Target, a ubiquitin-like domain-containing protein from Pancrustacea: MSVYLMLRRMKITMFTDATESTKVSELKRIIQGLTKVEPDNQRLLTEDNRVMEDDCPLSDYGLTSATAKAQSPASLSLAFRMGKWRI

Starting antibody Fv and first baseline, with heavy (HC) and light (LC) chains each numbered sequentially: VH: EVKLVESGGGLVKPGGSLKLSCAASGFTFSDYAYSWVRQSPEKRLEWVAEVMYDYNVSYYPDTVTGRFTISRDNAKNILYLEMSSLRSEDTAMYYCTRIATLEGGYRVLEYWGQGTLVTVSA VL: DILLTQSPASLSASVGETVTITCRASENIGNYLAWYQQKQGKSPQLLVYNANKLAEGVPSRFSGSGSDTQFSLKINTLQPEDFGTYYCQHNFFLELTFGGGTKLEIK

Modelled complex:
Amino acid sequence: MSVYLMLRRMKITMFTDATESTKVSELKRIIQGLTKVEPDNQRLLTEDNRVMEDDCPLSDYGLTSATAKAQSPASLSLAFRMGKWRI
Amino acid sequence: EVKLVESGGGLVKPGGSLKLSCAASGFTFSDYAYSWVRQSPEKRLEWVAEVMYDYNVSYYPDTVTGRFTISRDNAKNILYLEMSSLRSEDTAMYYCTRIATLEGGYRVLEYWGQGTLVTVSA
Amino acid sequence: DILLTQSPASLSASVGETVTITCRASENIGNYLAWYQQKQGKSPQLLVYNANKLAEGVPSRFSGSGSDTQFSLKINTLQPEDFGTYYCQHNFFLELTFGGGTKLEIK
């Protein structure tokens, strides 16, 4: 049910939780609230560098309550577009 | 009156652990985000943790990731910082701060407590 | 890393003088810069946000200016209570950094 995430950009690590059915676009809205970066200028990547699509749930990327636990959260990368995409 | 009061600082040995508290009053605690900022003996300021009000979101710089945990208790109006694997470079005055929701949504540290001193020494 | 370099590191000035301190960012941070004042023995307090907007209760003798990589804090008609250390800070794209501080001593 709960999915625990560790999002990394540059030298900052963000911890958050979600659900298996949470869409990638929903995570981008949370990040928009923190950073004021529009979701269209955000890119979330899996640990193996697949770009995550807005309309897909986290479970499409193997992020489940069994694989992304509070004591062992799943790692994602975050990139912003500032002219070009930057991680 | 907005009031933030830190406690729990003290002397600890390297590798030790400590839990800081910040008691808040004079405003609705659950409406805000909070940070911990530390000031070294050399007077350098470093942000070390932040927790959001609406989401179970926290974030940290690399200097403390994996060692420090920020948390909040909205029922008790207390912000916490759990510190483990402490090092001498963690010696600092630790301030809790309330994050401002100022025009433009810029993240600023509007209110600061008086601080609690953490000394890490053999 | 976006570094903030403050100058000067310290200065002395007389009551009634006008002083300017600067903050240079290593990358363009737009207007995402704040200024804090720390009086001796006390915690920092917010003075300026968004580069040029005064926080509530801050006297109008303080003003902030600049954008992108160059920022200044100006204190007109310096008062005895303005003694202390001034810090700039950015919060650009989750990266949060303070400048090294400028210590202002009153002659």
């Amino acid at each position: 049910m709960s999915v625990y995430l560790m999002l990394r950009r540059m030298k900052i690590t963000m911890f958050t939780d979600a659900t298996e059915s949470t869409k990638v676009s929903e995570l981008k809205r949370i990040i928009q609230g923190l950073t004021k970066v529009e979701p269209d200028n955000q890119r979330l990547l899996t640990e193996d560098n697949r770009v995550m699509e807005d309309d897909c749930p986290l479970s499409d990327y193997g992020l489940t309550s069994a694989t992304a636990k509070a004591q062992s959260p799943a790692s994602l990368s975050l990139a912003f577009r500032m002219g070009k995409w930057r991680i | 009156e907005v009031k933030l009061v830190e406690s729990g600082g003290g002397l600890v040995k390297p590798g030790g652990s400590l839990k800081l508290s910040c008691a808040a009053s004079g405003f609705t605690f659950s409406d805000y985000a909070y940070s911990w900022v530390r000031q070294s003996p050399e007077k350098r300021l470093e942000w070390v943790a932040e927790v959001m009000y609406d989401y179970n979101v926290s974030y940290y710089p690399d200097t403390v990731t994996g060692r420090f945990t920020i948390s909040r208790d909205n029922a008790k109006n207390i912000l916490y910082l759990e510190m483990s694997s402490l090092r001498s470079e963690d010696t600092a005055m630790y301030y809790c701060t309330r994050i401002a929701t100022l025009e433009g949504g810029y993240r600023v540290l509007e209110y600061w407590g008086q601080g609690t001193l953490v000394t890490v020494s053999a | 890393d976006i570094l903030l370099t403050q100058s000067p590191a310290s200065l002395s000035a007389s009551v009634g003088e006008t002083v300017t301190i600067t903050c240079r960012a290593s990358e363009n941070i737009g207007n995402y810069l704040a200024w804090y004042q720390q009086k001796q023995g006390k915690s920092p307090q917010l003075l300026v946000y968004n580069a040029n907007k005064l926080a509530e209760g801050v006297p109008s003798r303080f003003s902030g200016s600049g954008s992108d990589t160059q920022f200044s804090l100006k204190i007109n008609t310096l008062q005895p209570e303005d003694f202390g250390t001034y810090y700039c800070q950015h919060n650009f794209f989750l990266e949060l950094t303070f400048g090294g501080g400028t210590k202002l001593e009153i002659k």

All structures and effects below are computed predictions, not experimental measurements.

## Mutant 1

Q: HC p.Tyr55Phe and p.Asn56Ile replace residues touching target Ile30 and Asp17. LC p.Phe92Tyr and p.Phe93Trp replace rings against target Met82, the second also meeting Val37 and Phe80. Would this mutant be expected to bind less well than the baseline?

A: Yes, less well. HC Phe55 leaves Ile30, and HC Ile56 touches target Thr16 and Asp17 without the former hydrogen bond to Asp17. LC Tyr92 keeps Met82, while LC Trp93 meets target Arg9 and Phe80. No single change can be blamed.

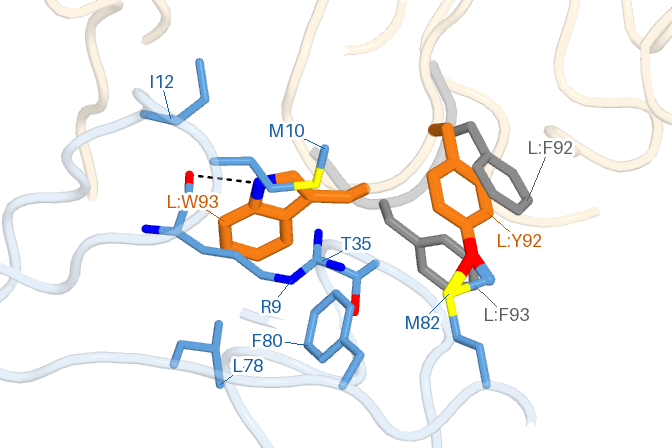
LC p.Phe93Trp and p.Phe92Tyr near target Arg9, Phe80 and Met82, with old side chains gray, new ones orange and target residues blue. In every panel, a dashed line is a polar contact in that particular model; the text goes by what most predictions agree on, which may be fewer bonds.

## Mutant 2

Q: HC p.Gly105Asp adds a carboxylate where CDR-H3 grazes target Lys36. Does predicted affinity rise or fall?

A: Neither; it is about unchanged, and the baseline stays. The aspartate rests against Lys36, but no salt bridge appears.

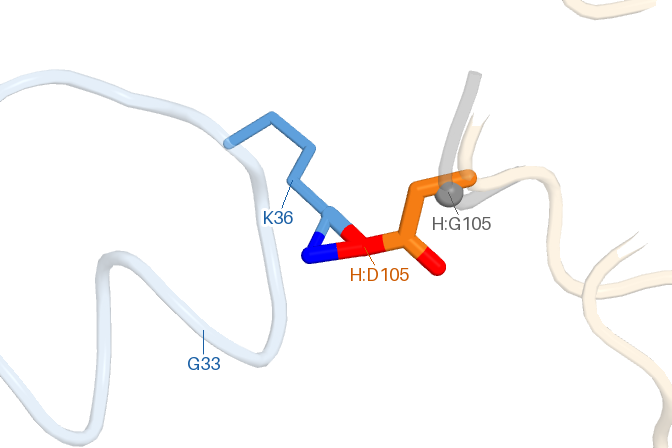
HC p.Gly105Asp beside target Gly33 and Lys36.

## Mutant 3

Q: HC p.Val57Lys replaces a CDR-H2 valine against target Met14, and LC p.Glu27Asp shortens the salt-bridge partner of target Arg86. Should this count as a predicted gain of binding?

A: No, it is a large loss, with no reliable docking. Burying a charge or straining the bridge could be responsible.

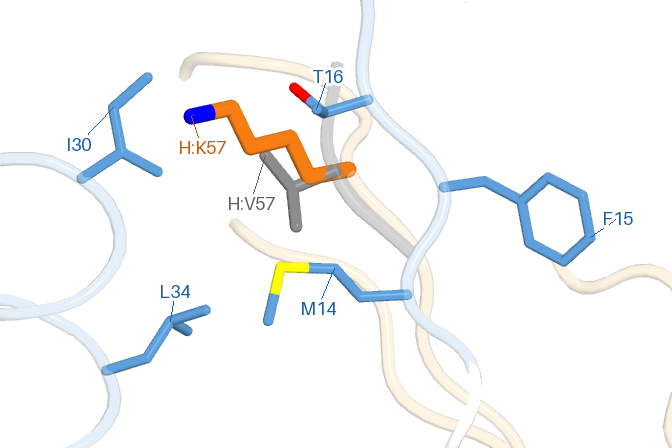
HC p.Val57Lys overlaid on the baseline pose near target Met14 and Leu34.

## Mutant 4

Q: HC p.Asn56Lys, p.Val57Lys and p.Tyr59Asn alter residues that together touch target Asp17, Met14 and Ile12, while LC p.Glu27Gln neutralizes the partner of Arg86. Would this be a step backward?

A: Yes, predicted binding worsens greatly, and the antibody's placement becomes uncertain. Polar groups probably suit Ile12 and Met14 poorly, though the four changes cannot be separated.

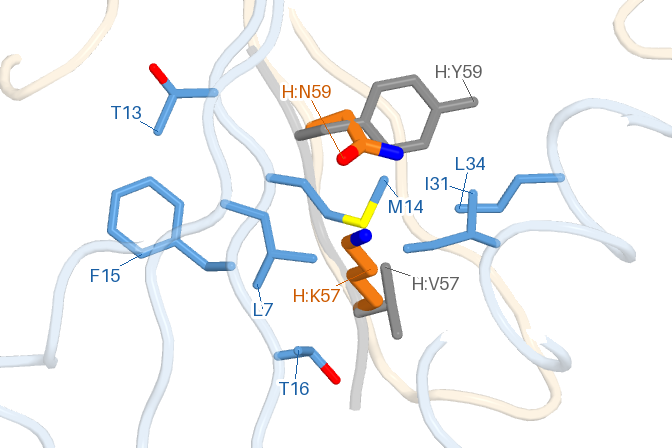
HC p.Val57Lys and p.Tyr59Asn overlaid on the baseline pose near target Met14 and Leu34.

## Mutant 5

Q: HC p.Tyr59Arg replaces the ring on target Ile12 and Met14, and LC p.Glu27Gln removes the charge facing Arg86. Would modelled binding be weaker?

A: Yes, far weaker, and no dependable complex emerges. Charge on a hydrophobic patch, a missing salt bridge, or both may explain it.

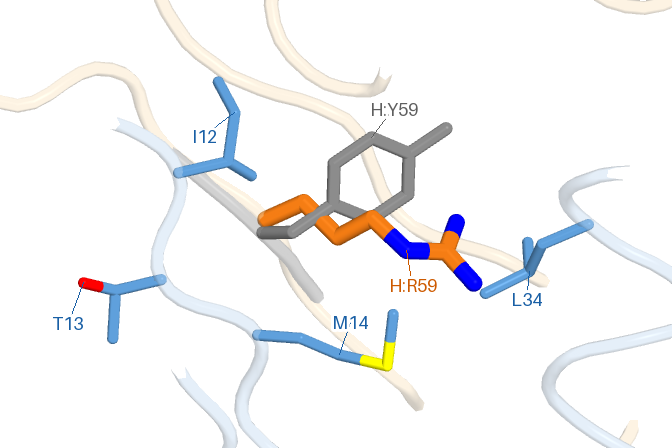
HC p.Tyr59Arg overlaid on the baseline pose near target Ile12 and Met14.

## Mutant 6

Q: HC p.Val57Gln alone replaces the valine on target Met14. Does the mutant gain or lose predicted affinity?

A: It loses heavily and cannot be placed reliably. Even an uncharged polar residue fails, suggesting this site needs a compact hydrophobic group. That also fits both mutants with lysine here.

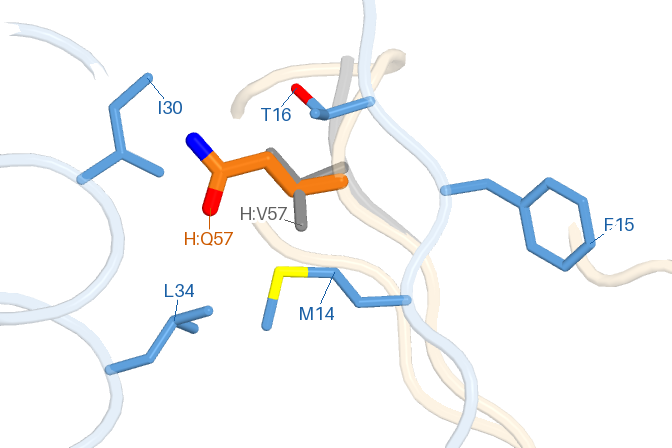
HC p.Val57Gln overlaid on the baseline pose near target Met14, Ile30 and Leu34.

## Mutant 7

Q: LC p.Phe93Leu replaces the CDR-L3 ring against target Val37, Phe80 and Met82. Should we expect a gain of binding?

A: Yes, it gains predicted binding and becomes the baseline. Leucine keeps only Phe80, so the contacts alone do not explain this; a smaller hydrophobic side chain may fit with less strain.

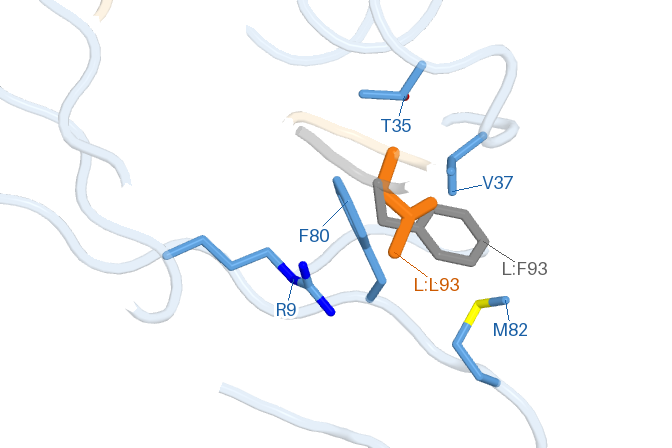
LC p.Phe93Leu among target Val37, Phe80 and Met82.

## Mutant 8

Q: HC p.Tyr106Trp enlarges a CDR-H3 ring that brushes target Lys36. Would this set predicted binding back?

A: No, it is more like standing still, and tyrosine stays. Tryptophan lies against Lys36, but that contact seems to be worth little.

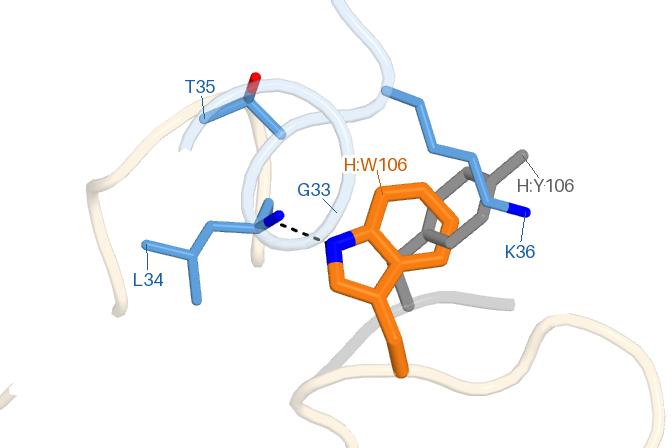
HC p.Tyr106Trp near target Leu34 and Lys36.

## Mutant 9

Q: HC p.Tyr106Gln and p.Arg107Lys alter residues grazing target Lys36 and Leu34. LC p.Phe92Trp and p.Leu93Tyr enlarge those on target Met82 and Phe80. Would the mutant be expected to bind less well?

A: Yes, less well. HC Gln106 loses contact, HC Lys107 hydrogen-bonds to the Leu34 backbone, and LC Trp92 only skims Met82. LC Tyr93 reaches target Val37, Phe80 and Met82. Larger rings may crowd this patch, although no change is isolated.

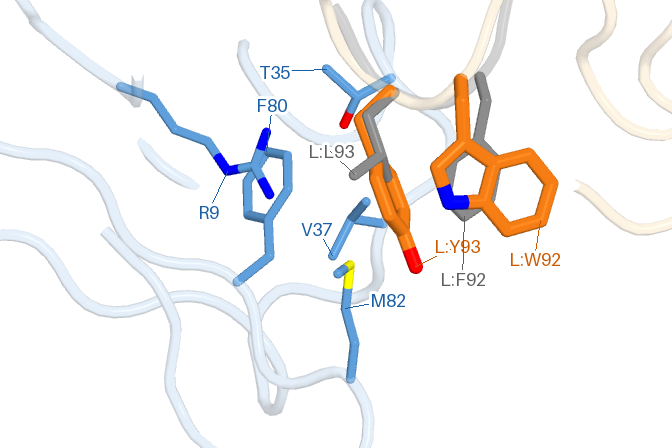
LC p.Leu93Tyr and p.Phe92Trp near target Val37, Phe80 and Met82.

## Mutant 10

Q: LC p.Phe92Leu replaces the ring on target Met82, and LC p.Leu94Gly deletes a side chain touching target Ile12, Met14, Leu34 and Thr35. Is predicted affinity gained or lost?

A: Much is lost. Both new residues make only glancing contact, and LC Asp1 stops packing against target Lys11. New contacts from HC Tyr106 to Leu34 and LC Glu95 to Ile12 do not compensate. A hydrophobic cavity left by glycine is a plausible cause.

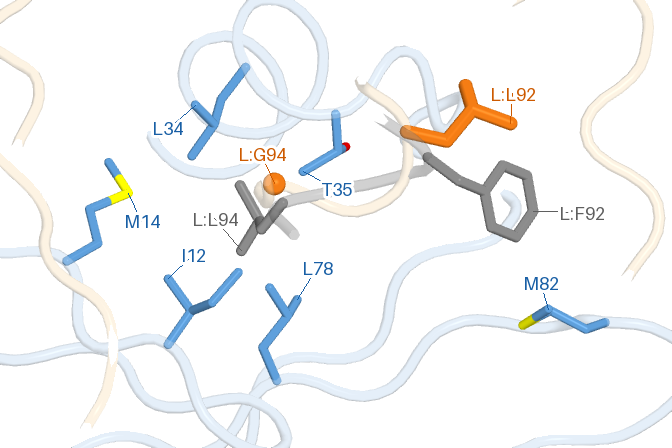
LC p.Leu94Gly and p.Phe92Leu near target Ile12, Leu34, Thr35 and Met82.

## Mutant 11

Q: HC p.Ser58Thr alters a residue paired backbone to backbone with target Phe15. It comes with HC p.Leu102Val and p.Leu109Pro, at sites without steady contact, and LC p.Phe92Tyr, on target Met82. Is this a predicted gain-of-binding mutant?

A: Yes, and all four changes enter the baseline. HC Thr58 keeps the backbone hydrogen bond, the two CDR-H3 sites still lack contact, LC Tyr92 only brushes Met82, and HC Tyr59 loses a contact with target Leu34. The contacts do not explain the gain; threonine might favor strand geometry, or proline stiffen the loop.

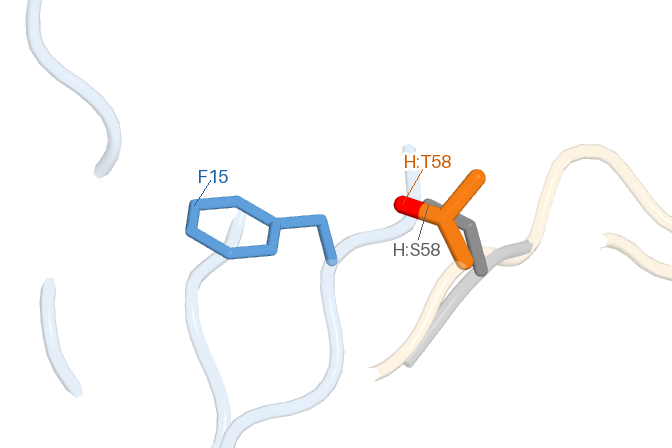
HC p.Ser58Thr beside target Phe15.

## Mutant 12

Q: HC p.Thr58Met alters the backbone partner of target Phe15, and HC p.Tyr59Gly removes the ring on Ile12 and Met14. Would this be a step backward?

A: Yes, computed binding worsens greatly. The backbone bond survives, but glycine scarcely reaches target Thr13 and Met14. Contacts shift elsewhere too, with HC Val57 gaining target Leu34 and LC Leu94 losing it. Together with the asparagine and arginine mutants, this suggests the tyrosine ring matters, though none changes it alone.

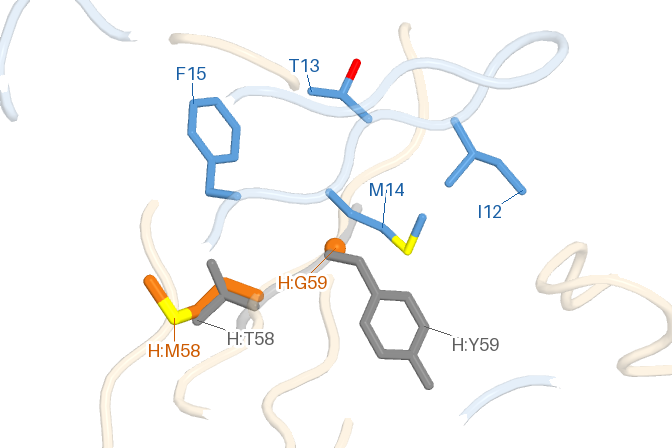
HC p.Thr58Met and p.Tyr59Gly along target Ile12 to Phe15.

## Mutant 13

Q: LC p.Leu94Arg replaces the leucine on target Leu34 and Thr35, and LC p.Glu95Arg reverses a charge grazing target Arg9 and Met10. Would predicted binding fall below the baseline?

A: Yes, far below, with no trustworthy arrangement of the complex. One arginine probably intrudes on hydrophobic surface, while the other may repel Arg9.

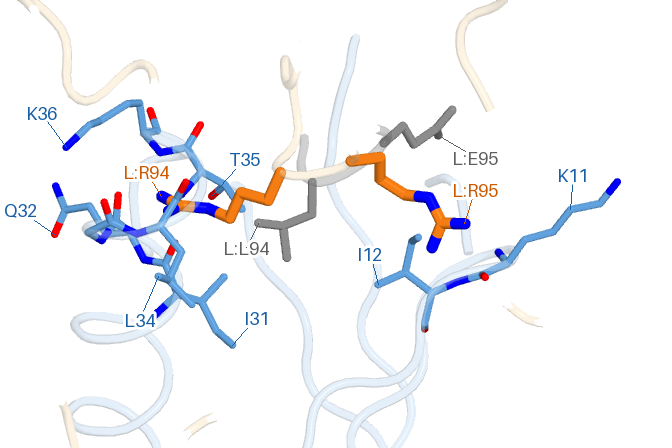
LC p.Leu94Arg and p.Glu95Arg overlaid on the baseline pose near target Ile12, Leu34 and Thr35.

## Mutant 14

Q: HC p.Tyr106Asn replaces a ring now without steady contact, and HC p.Arg107Lys a residue skimming target Leu34. Does the mutant gain or lose predicted affinity?

A: It gains, and both changes join the baseline. Asparagine just brushes target Lys36 and lysine has no steady partner, so their contacts leave the gain unexplained.

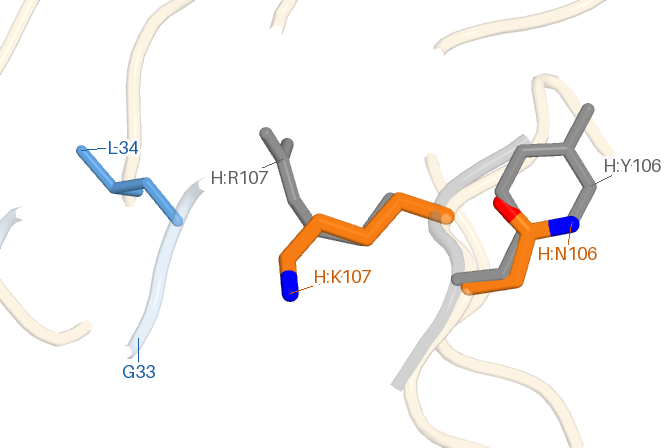
HC p.Arg107Lys and p.Tyr106Asn near target Gly33 and Leu34.

## Mutant 15

Q: HC p.Asn56Thr replaces a residue hydrogen-bonded to target Thr16 and Asp17. Should this count as a predicted gain?

A: No, it loses predicted binding. Threonine still touches Asp17, but both bonds disappear and HC Tyr55 leaves target Ile30. Asparagine's amide probably offers a geometry that neither threonine nor the earlier isoleucine matches.

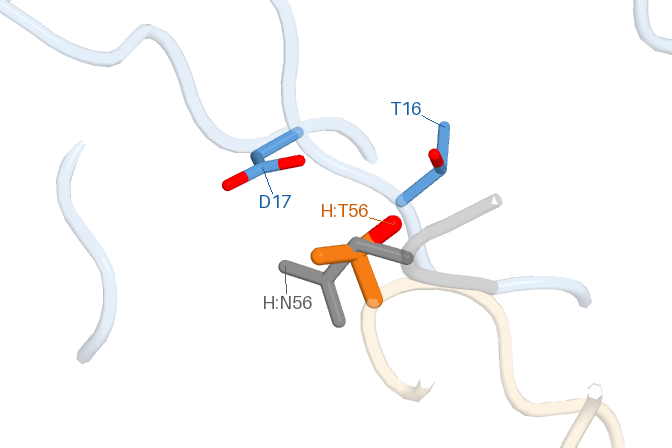
HC p.Asn56Thr beside target Thr16 and Asp17.

## Mutant 16

Q: HC p.Ile99Val trims a CDR-H3 residue with no steady target contact. Would this be a setback?

A: No, predicted binding holds about level, and isoleucine stays. Valine also lacks contact, which likely explains the indifference.

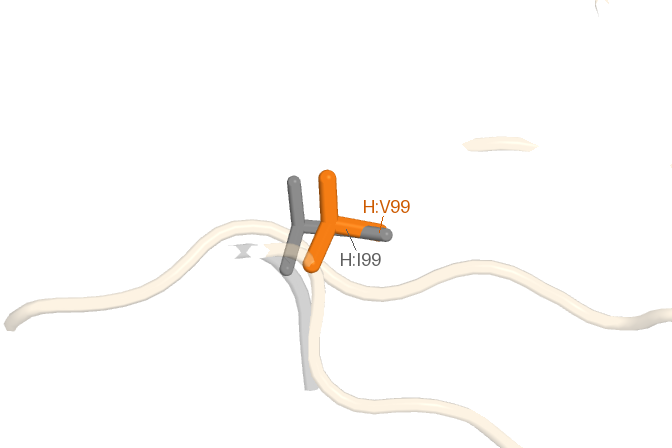
HC p.Ile99Val, with no target residue close enough to draw.

## Mutant 17

Q: HC p.Tyr55Ser removes the ring resting on Ile30 in the target's helix. Would the mutant be expected to bind less well?

A: Yes, less well. Serine seems too short to reach Ile30, and a new salt bridge from LC Glu95 to target Arg9 does not compensate. Phenylalanine also loses Ile30 in Mutant 1, so a ring alone may not suffice.

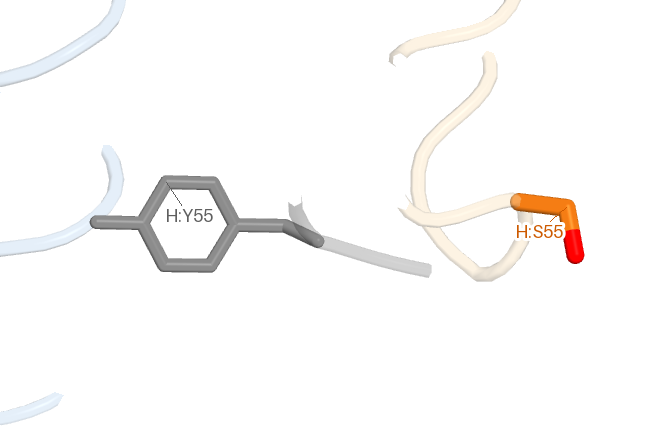
HC p.Tyr55Ser, with the old binder overlaid on the new pose and no target residue close enough to draw.

## Mutant 18

Q: HC p.Asn56Thr again replaces the partner of target Thr16 and Asp17, now with LC p.Leu96Gln at a site lacking steady contact. Does predicted affinity rise or fall?

A: It falls. Glutamine finds no steady partner, and both hydrogen bonds and the Ile30 contact vanish again, although LC Tyr92 and Leu93 gain packing on target Met82 and Arg9. The HC change, harmful alone, probably accounts for the loss.

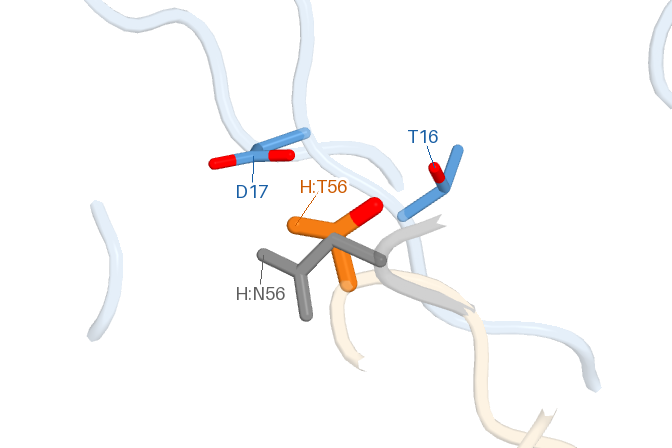
HC p.Asn56Thr near target Thr16 and Asp17.

## What the predictions favor

Mutant 14 is the best design, with far better predicted binding than the start. It carries HC p.Ser58Thr, p.Leu102Val, p.Tyr106Asn, p.Arg107Lys and p.Leu109Pro, plus LC p.Phe92Tyr and p.Phe93Leu.

Its sequence: VH: EVKLVESGGGLVKPGGSLKLSCAASGFTFSDYAYSWVRQSPEKRLEWVAEVMYDYNVTYYPDTVTGRFTISRDNAKNILYLEMSSLRSEDTAMYYCTRIATVEGGNKVPEYWGQGTLVTVSA VL: DILLTQSPASLSASVGETVTITCRASENIGNYLAWYQQKQGKSPQLLVYNANKLAEGVPSRFSGSGSDTQFSLKINTLQPEDFGTYYCQHNYLLELTFGGGTKLEIK

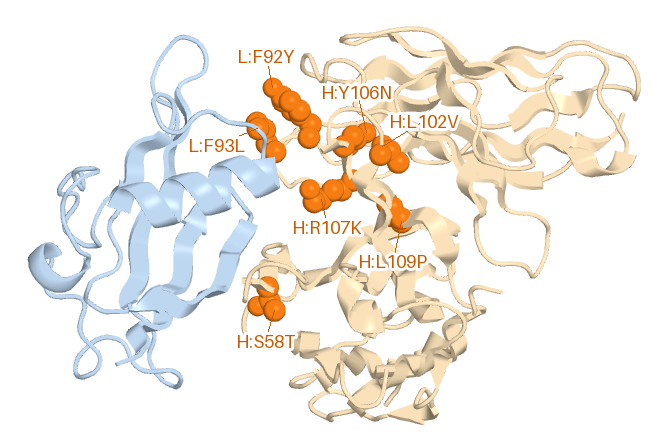
The final complex, target pale blue and binder pale orange, with side chains that differ from the start as orange spheres.

The predictions favor a binder that pairs with the target's backbone, through HC Thr58, Tyr60 and Asp62 bonding to target Phe15, Thr13 and Lys11. Alongside, they favor an amide at HC 56 for target Asp17, compact hydrophobic valine at HC 57 for Met14 and Leu34, and tyrosines at HC 55 for Ile30 and HC 59 for Ile12 and Met14.

Leucines suit LC 93, against target Phe80 and Met82, and LC 94, against target Leu34 and Thr35. Salt bridges from HC Asp62, LC Asp1 and LC Glu27 to target Arg8, Lys11 and Arg86 persist, though none is tested alone. CDR-H3 contacts little and tolerates several changes.

The predictions disfavor polar or charged residues at HC 57, charge or glycine at HC 59 and LC 94, and bulky rings at LC 93, though much of that evidence comes from combined changes. Extra contact with target Lys36 brings no clear predicted benefit by itself.